# Side-chain replacements in a minibinder against an archaeal DUF86 protein

The binder covers a largely helical face of its target, a DUF86 domain-containing protein from Archaea. Isoleucines and leucines run along this surface, interspersed with serines and threonines, and charged residues gather toward both ends. The 67-residue minibinder lays its second helix along the face, with a few further contacts from its first.

Target sequence: MDELRLKRYTEKINYIIESIPFISTRFTKEIERRGIYYSIQTSIESLVDLIAMLVKDYGLVVKDDKENIRLLVEHKNLSSEIGERLIKANGLRNILVHRYNGIDDSIILDSIKEITDITEIWLNKIEELINELRSIE

Starting binder sequence: MSEEEREFRRMQAEMVAELRERAASGELDPEVAELLIASVNLDFRIAIGLLRIAEELERAIERGEAR

All structures and binding effects described here, however plausible, are computed predictions and not measurements. Replacements are always in the binder, and each trial builds on the running best, initially the starting design.

## Trial 1: Ile46Leu

The predicted effect of Ile46Leu on binding, judged against the starting design, is an improvement. Isoleucine rests against target Ser43, Thr119 and Leu123. Leucine keeps these partners and adds target Ile20, Thr42 and Ser46, which suggests that branching farther from the backbone fills the site better. Leu46 is carried forward.

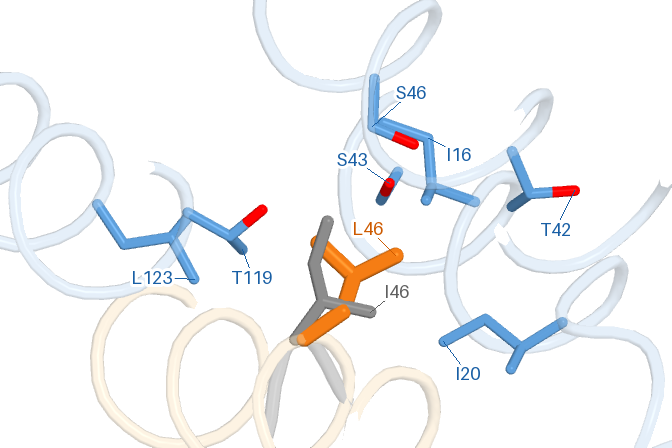
Ile46Leu, with the old side chain in gray, the new one in orange and target residues, including Ile20, Ser43 and Thr119, in blue. Only one of the repeated predictions is pictured each time, with dashes for its possible hydrogen bonds; the text counts only contacts that most of the models share.

## Trial 2: Ile53Glu

Predicted affinity with Ile53Glu shows a steep decline from the running best. Isoleucine lies against target Ile13 and Glu127, whereas the variant cannot be placed reliably. A carboxylate is probably unwelcome between a hydrocarbon side chain and another acid.

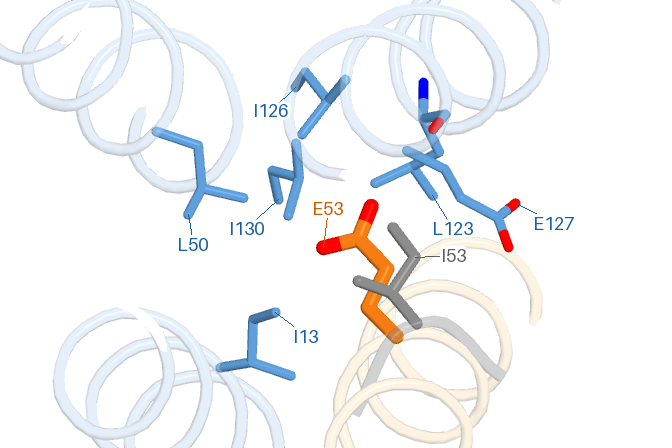
Ile53Glu laid onto the earlier design's pose, near target Ile13, Leu123 and Glu127.

## Trial 3: Glu58Ser

Relative to the running best, Glu58Ser is predicted to give a roughly equivalent binder. Glutamate leans on target Thr10, which serine only grazes, so that contact appears to contribute little. Glu58 stays.

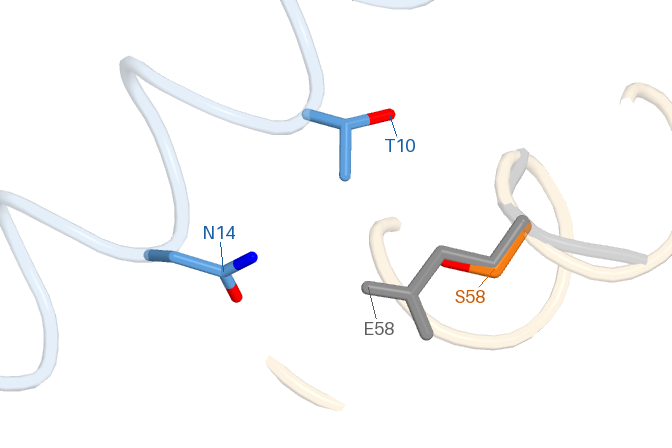
Glu58Ser beside target Thr10 and Asn14.

## Trial 4: Phe44Ile + Ile53Met

Grafting Phe44Ile + Ile53Met onto the running best leaves its modelled grip about the same. Position 44 still meets target Ile23, while methionine keeps target Ile13 and Glu127 and adds Leu123 and Ile126. Both replacements are hydrophobic, which may explain why the pair is tolerated. Neither is kept.

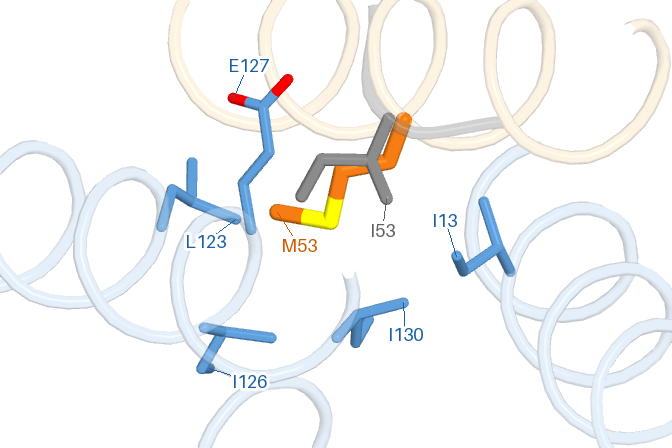
Ile53Met among target Ile13, Leu123, Ile126, Glu127 and Ile130.

## Trial 5: Met15Glu

When Met15Glu is introduced, predicted binding is essentially unchanged. Methionine sits against target Phe22, but glutamate gives up that contact and merely brushes target Arg26. This piece of first-helix packing seems dispensable, though the running best retains Met15.

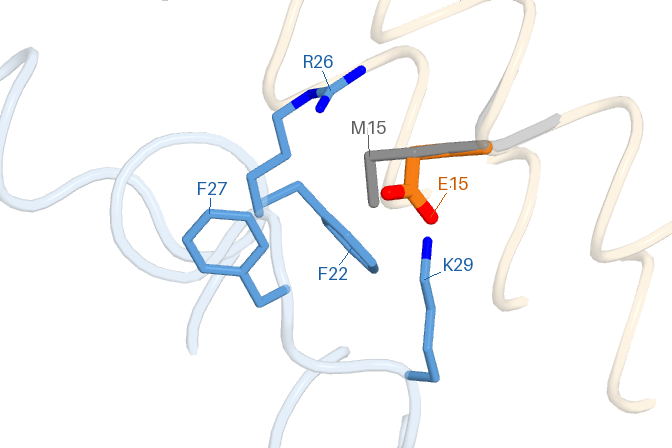
Met15Glu near target Phe22, Arg26, Phe27 and Lys29.

## Trial 6: Ile53His

Ile53His gives a far worse binder in the prediction. No dependable arrangement replaces isoleucine's packing with target Ile13 and Glu127. Histidine is often uncharged, so its polarity or rigid shape may be enough to spoil the fit.

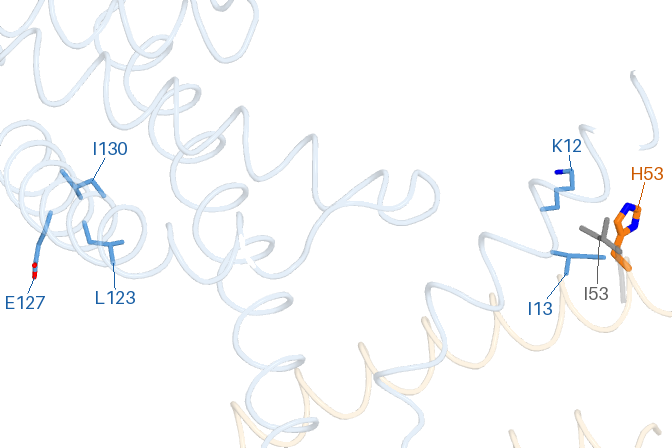
Ile53His with target Lys12, Ile13, Leu123, Glu127 and Ile130.

## Trial 7: Ile61Val + Glu65Asp

The computed effect of Ile61Val + Glu65Asp on binding is neutral. Isoleucine contacts target Glu3, Leu6 and Lys7, while valine only skims the first two. Aspartate stays against target Arg134 but lacks glutamate's salt bridge. This end of the helix appears forgiving, and the pair is not adopted.

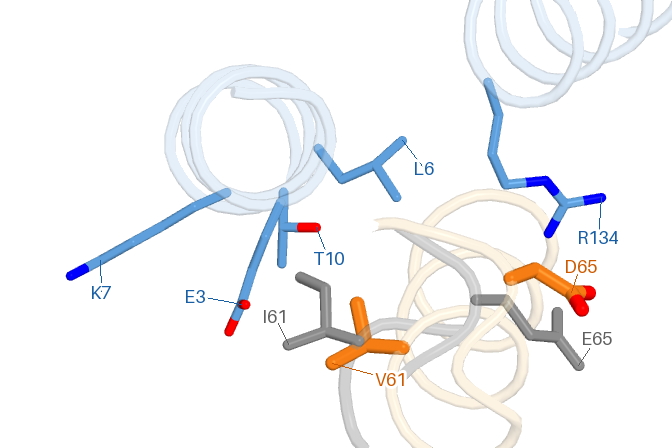
Ile61Val + Glu65Asp near target Glu3, Leu6, Lys7 and Arg134.

## Trial 8: Phe8Met

Expected affinity with Phe8Met shows no real departure from the running best. The aromatic ring rests on target Ile17, which methionine hardly reaches, suggesting another first-helix contact of little weight. Phe8 remains.

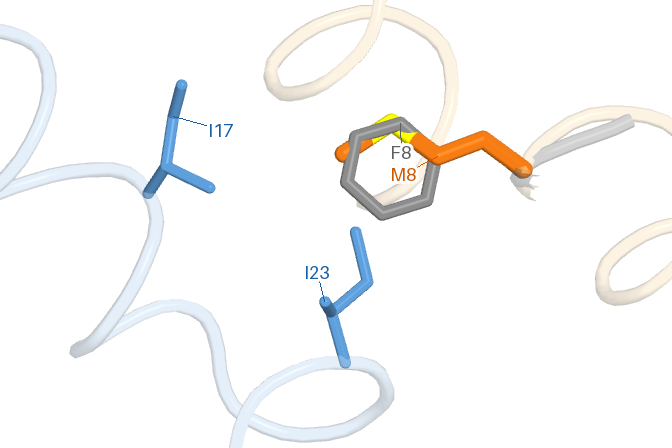
Phe8Met beside target Ile17 and Ile23.

## Trial 9: Glu31Asp + Leu50Lys

Relative to the running best, Glu31Asp + Leu50Lys is predicted to make a much poorer binder. Binder Glu31 lies near the target's acidic Asp104 and Asp105, and binder Leu50 nestles among target Ile13, Ile16, Ile17 and Leu123. The variant has no trustworthy placement. Putting lysine's charge in that hydrophobic cluster is the likelier cause, but the replacements are not tested separately.

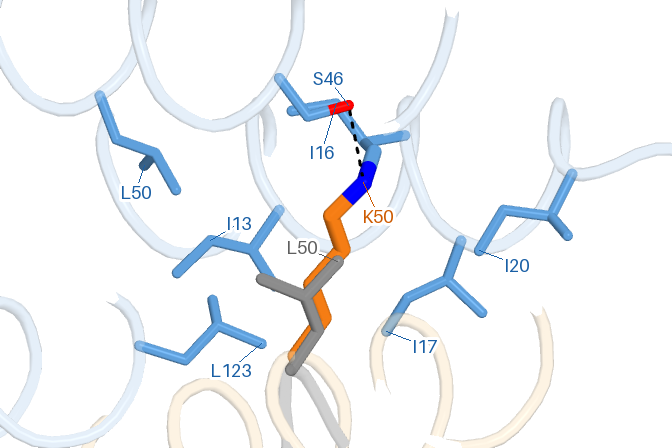
Leu50Lys among target Ile13, Ile16, Ile17 and Leu123.

## Trial 10: Ile53Asn

Grafting Ile53Asn onto the running best greatly loosens its predicted grip. With isoleucine no longer against target Ile13 and Glu127, the binder's position becomes uncertain. Glutamate, histidine and asparagine differ in shape and charge but are all polar, which points to a need for nonpolar surface here.

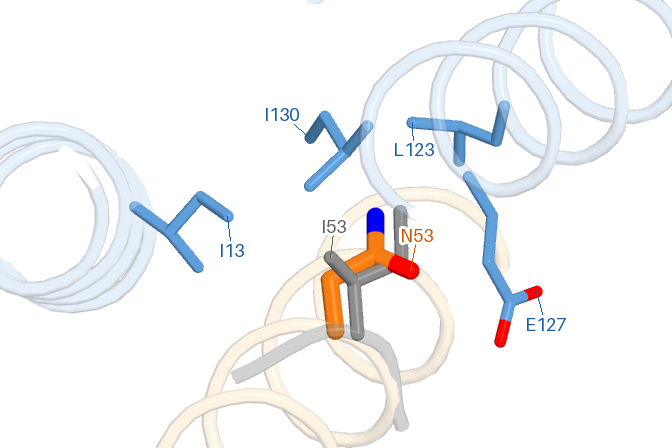
Ile53Asn laid onto the earlier design's pose, near target Ile13, Leu123, Glu127 and Ile130.

## Trial 11: Asp43Leu + Ile53Trp

When Asp43Leu + Ile53Trp is introduced, computed binding is sharply weakened, and no reliable complex emerges. Leucine cannot reproduce aspartate's hydrogen bonds to target Ser39 and the backbone of target Phe22. Tryptophan may also be too bulky for isoleucine's place beside target Ile13. Either replacement, or both, could be responsible.

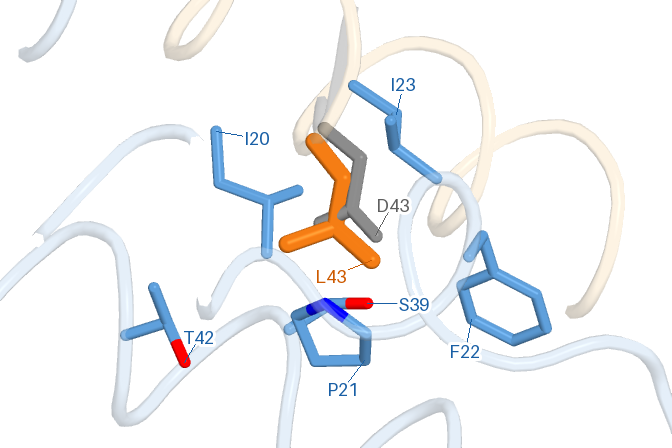
Asp43Leu laid onto the earlier design's pose, near target Ile20, Phe22 and Ser39.

## Trial 12: Ser39Ala + Glu56Arg

Ser39Ala + Glu56Arg yields a better predicted binder. Binder Ser39 touches target Phe22 and Ile36, and alanine retains the latter contact. Position 56 trades a salt bridge with target Arg134 for one with target Glu127. Alanine favors helices and suits nonpolar neighbors, while arginine may offer a better-placed charge pair, but neither can be credited alone. Both are carried forward.

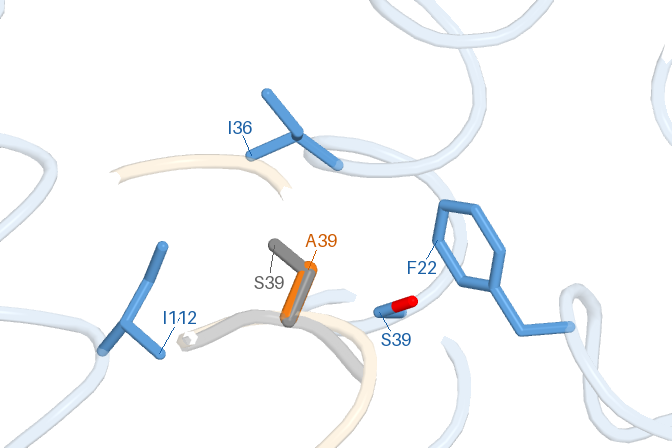
Binder Ser39Ala with target Phe22, Ile36, Ser39 and Ile112.

## Trial 13: Val32Glu

The predicted effect of Val32Glu, judged against the running best, is a large improvement. Valine scarcely meets target Arg33, whereas glutamate lies against it and forms a salt bridge. That pairing apparently outweighs both the like charge of nearby target Asp105 and the loss of a bridge between binder Arg22 and target Glu32. The replacement joins the running best.

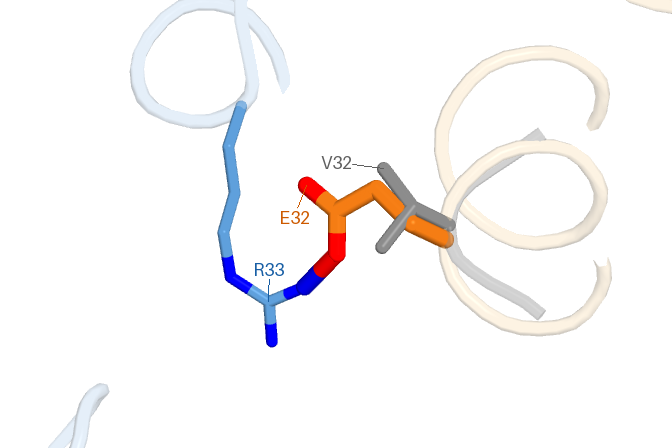
Val32Glu beside target Arg33.

## Trial 14: Glu32Tyr + Leu46Gln

Modelled affinity with Glu32Tyr + Leu46Gln falls far below that of the running best. Tyrosine loses the salt bridge to target Arg33 and makes only glancing contacts. Glutamine hydrogen-bonds to target Ser46, but loses leucine's contact with target Thr42 and brings an amide against target Ile20. Both replacements plausibly cost something, in unknown proportions.

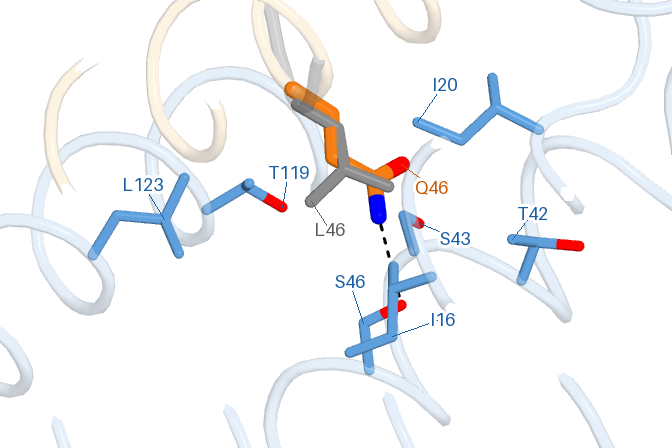
Leu46Gln among target Ile20, Thr42, Ser43, Ser46 and Thr119.

## Trial 15: Leu35Ala + Ala54Gln

Relative to the running best, Leu35Ala + Ala54Gln is expected to make a far poorer binder. Leucine fits against target Asp105, Ile108 and Leu109, while alanine barely reaches the surface. At position 54, glutamine turns faint contacts into packing with target Ile13 and a hydrogen bond to target Asn14. Losing leucine's bulk is the simpler explanation, though a cost from glutamine cannot be excluded.

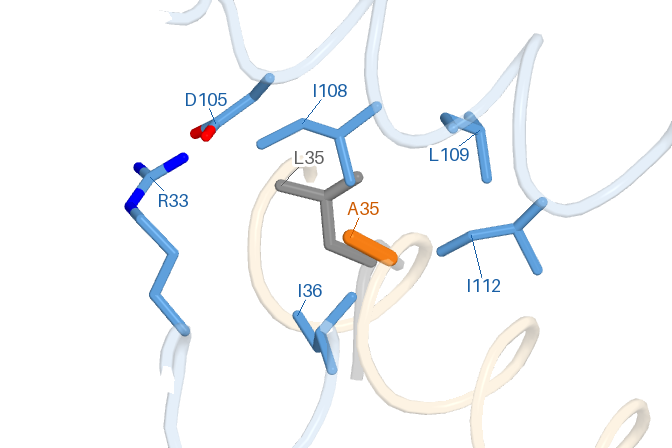
Leu35Ala near target Ile36, Asp105, Ile108 and Leu109.

## Trial 16: Leu42Gly

Grafting Leu42Gly onto the running best severely loosens its computed grip and leaves its placement unresolved. Leucine sits among target Ser39, Ile40, Ser43, Ile112, Ile115 and Thr116. Glycine presumably leaves that space empty and may also destabilize the helix.

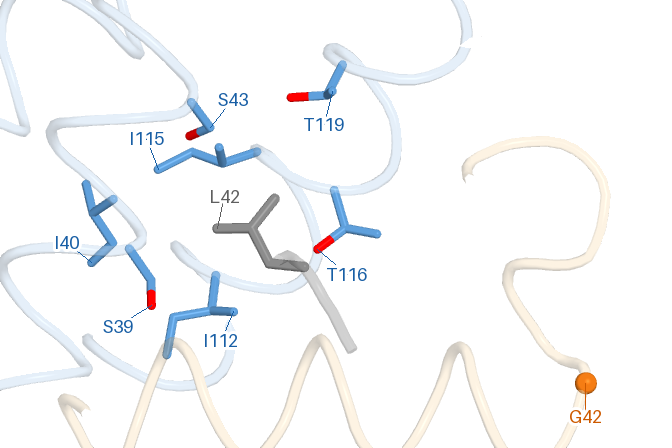
Leu42Gly laid onto the earlier design's pose, among target Ile40, Ile112, Ile115 and Thr116.

## Trial 17: Arg67Lys

When Arg67Lys is introduced, binding is predicted to stay much the same. Neither side chain holds a lasting target contact from this terminal position, and the charge is conserved. Arg67 stays.

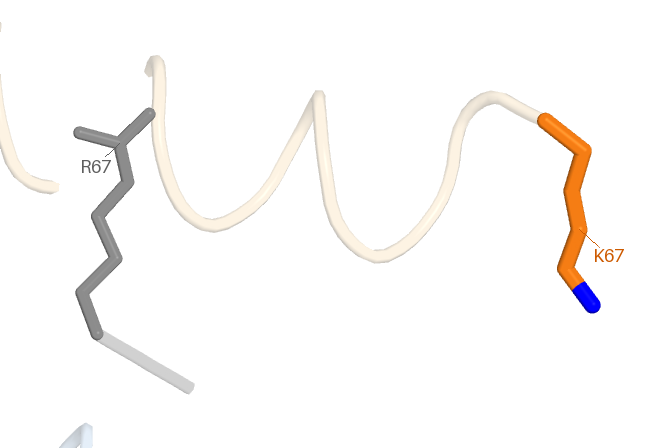
Arg67Lys, with the old binder laid onto the new pose and no target residue close enough to draw.

## Trial 18: Asp43Gly + Leu46Ile

Asp43Gly + Leu46Ile gives a worse predicted binder. Glycine forfeits the hydrogen bonds to target Ser39 and the Phe22 backbone. Isoleucine picks up target Leu123 but loses Ile20, Thr42 and Ser46. Trial 1 already favors leucine over isoleucine here, so glycine's share of the decline is uncertain.

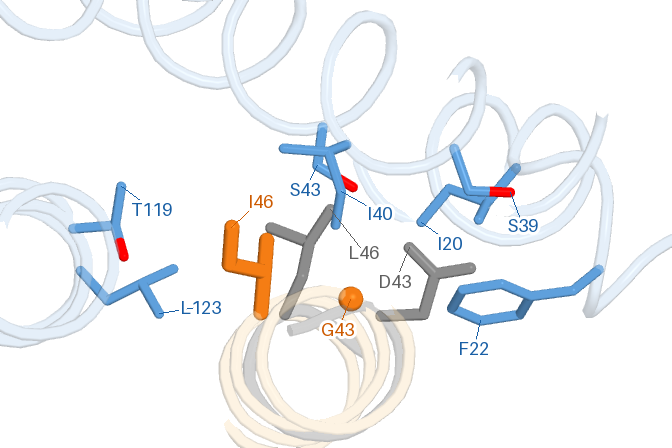
Asp43Gly + Leu46Ile near target Ile20, Phe22, Ser39, Ser43 and Leu123.

## Trial 19: Asp43Glu + Gly64Arg

The predicted effect of Asp43Glu + Gly64Arg on binding is an improvement. Glutamate preserves aspartate's hydrogen bonds, adds one to the backbone of target Ile23, and extends its packing to target Pro21 and Ile23. Where glycine has no stable contact, arginine forms salt bridges with target Asp2 and Glu137 and hydrogen-bonds to the backbone of target Arg134, despite their like charges. Longer reach could help at either position, and both replacements are kept.

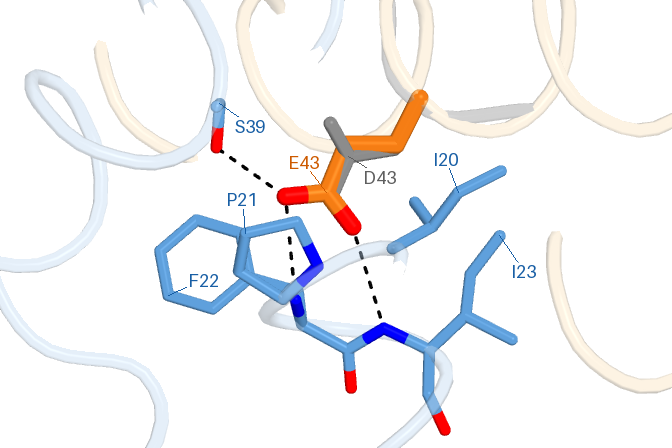
Asp43Glu with target Ile20, Pro21, Phe22, Ile23 and Ser39.

## The best design

The design from trial 19 is the best overall, carrying Val32Glu + Ser39Ala + Asp43Glu + Ile46Leu + Glu56Arg + Gly64Arg. It is predicted to bind far better than the starting design, and its interface is modelled with confidence.

Final binder sequence: MSEEEREFRRMQAEMVAELRERAASGELDPEEAELLIAAVNLEFRLAIGLLRIAERLERAIERREAR

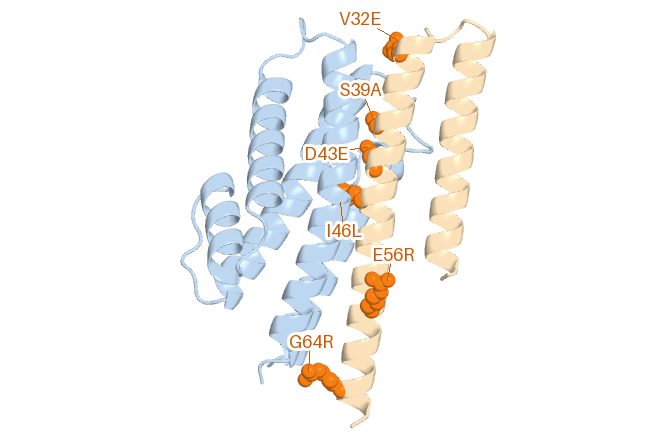
The whole final complex, with the target in pale blue, the binder in pale orange and side chains that differ from the start as orange spheres.

## What this target wants from a binder

The predictions favor a helix with a hydrophobic stripe at binder positions 35, 42, 46, 50 and 53. Leucine suits the first four, although the evidence at 35 and 50 comes from paired replacements. Position 53 suits isoleucine and appears to tolerate methionine. Polar or charged residues in this stripe, and truncations to alanine or glycine, are best avoided.

Around the stripe, the predictions favor polar side chains that reach specific partners, most clearly glutamate at binder position 32 opposite target Arg33. Paired replacements support glutamate at 43, bonding to target Ser39 and the backbone of Phe22 and Ile23, along with alanine at 39 and arginines at 56 and 64 facing target acids. Binder positions 8, 15, 44, 58, 61, 65 and 67 accept the replacements tried with little predicted change, so they appear to offer the most freedom.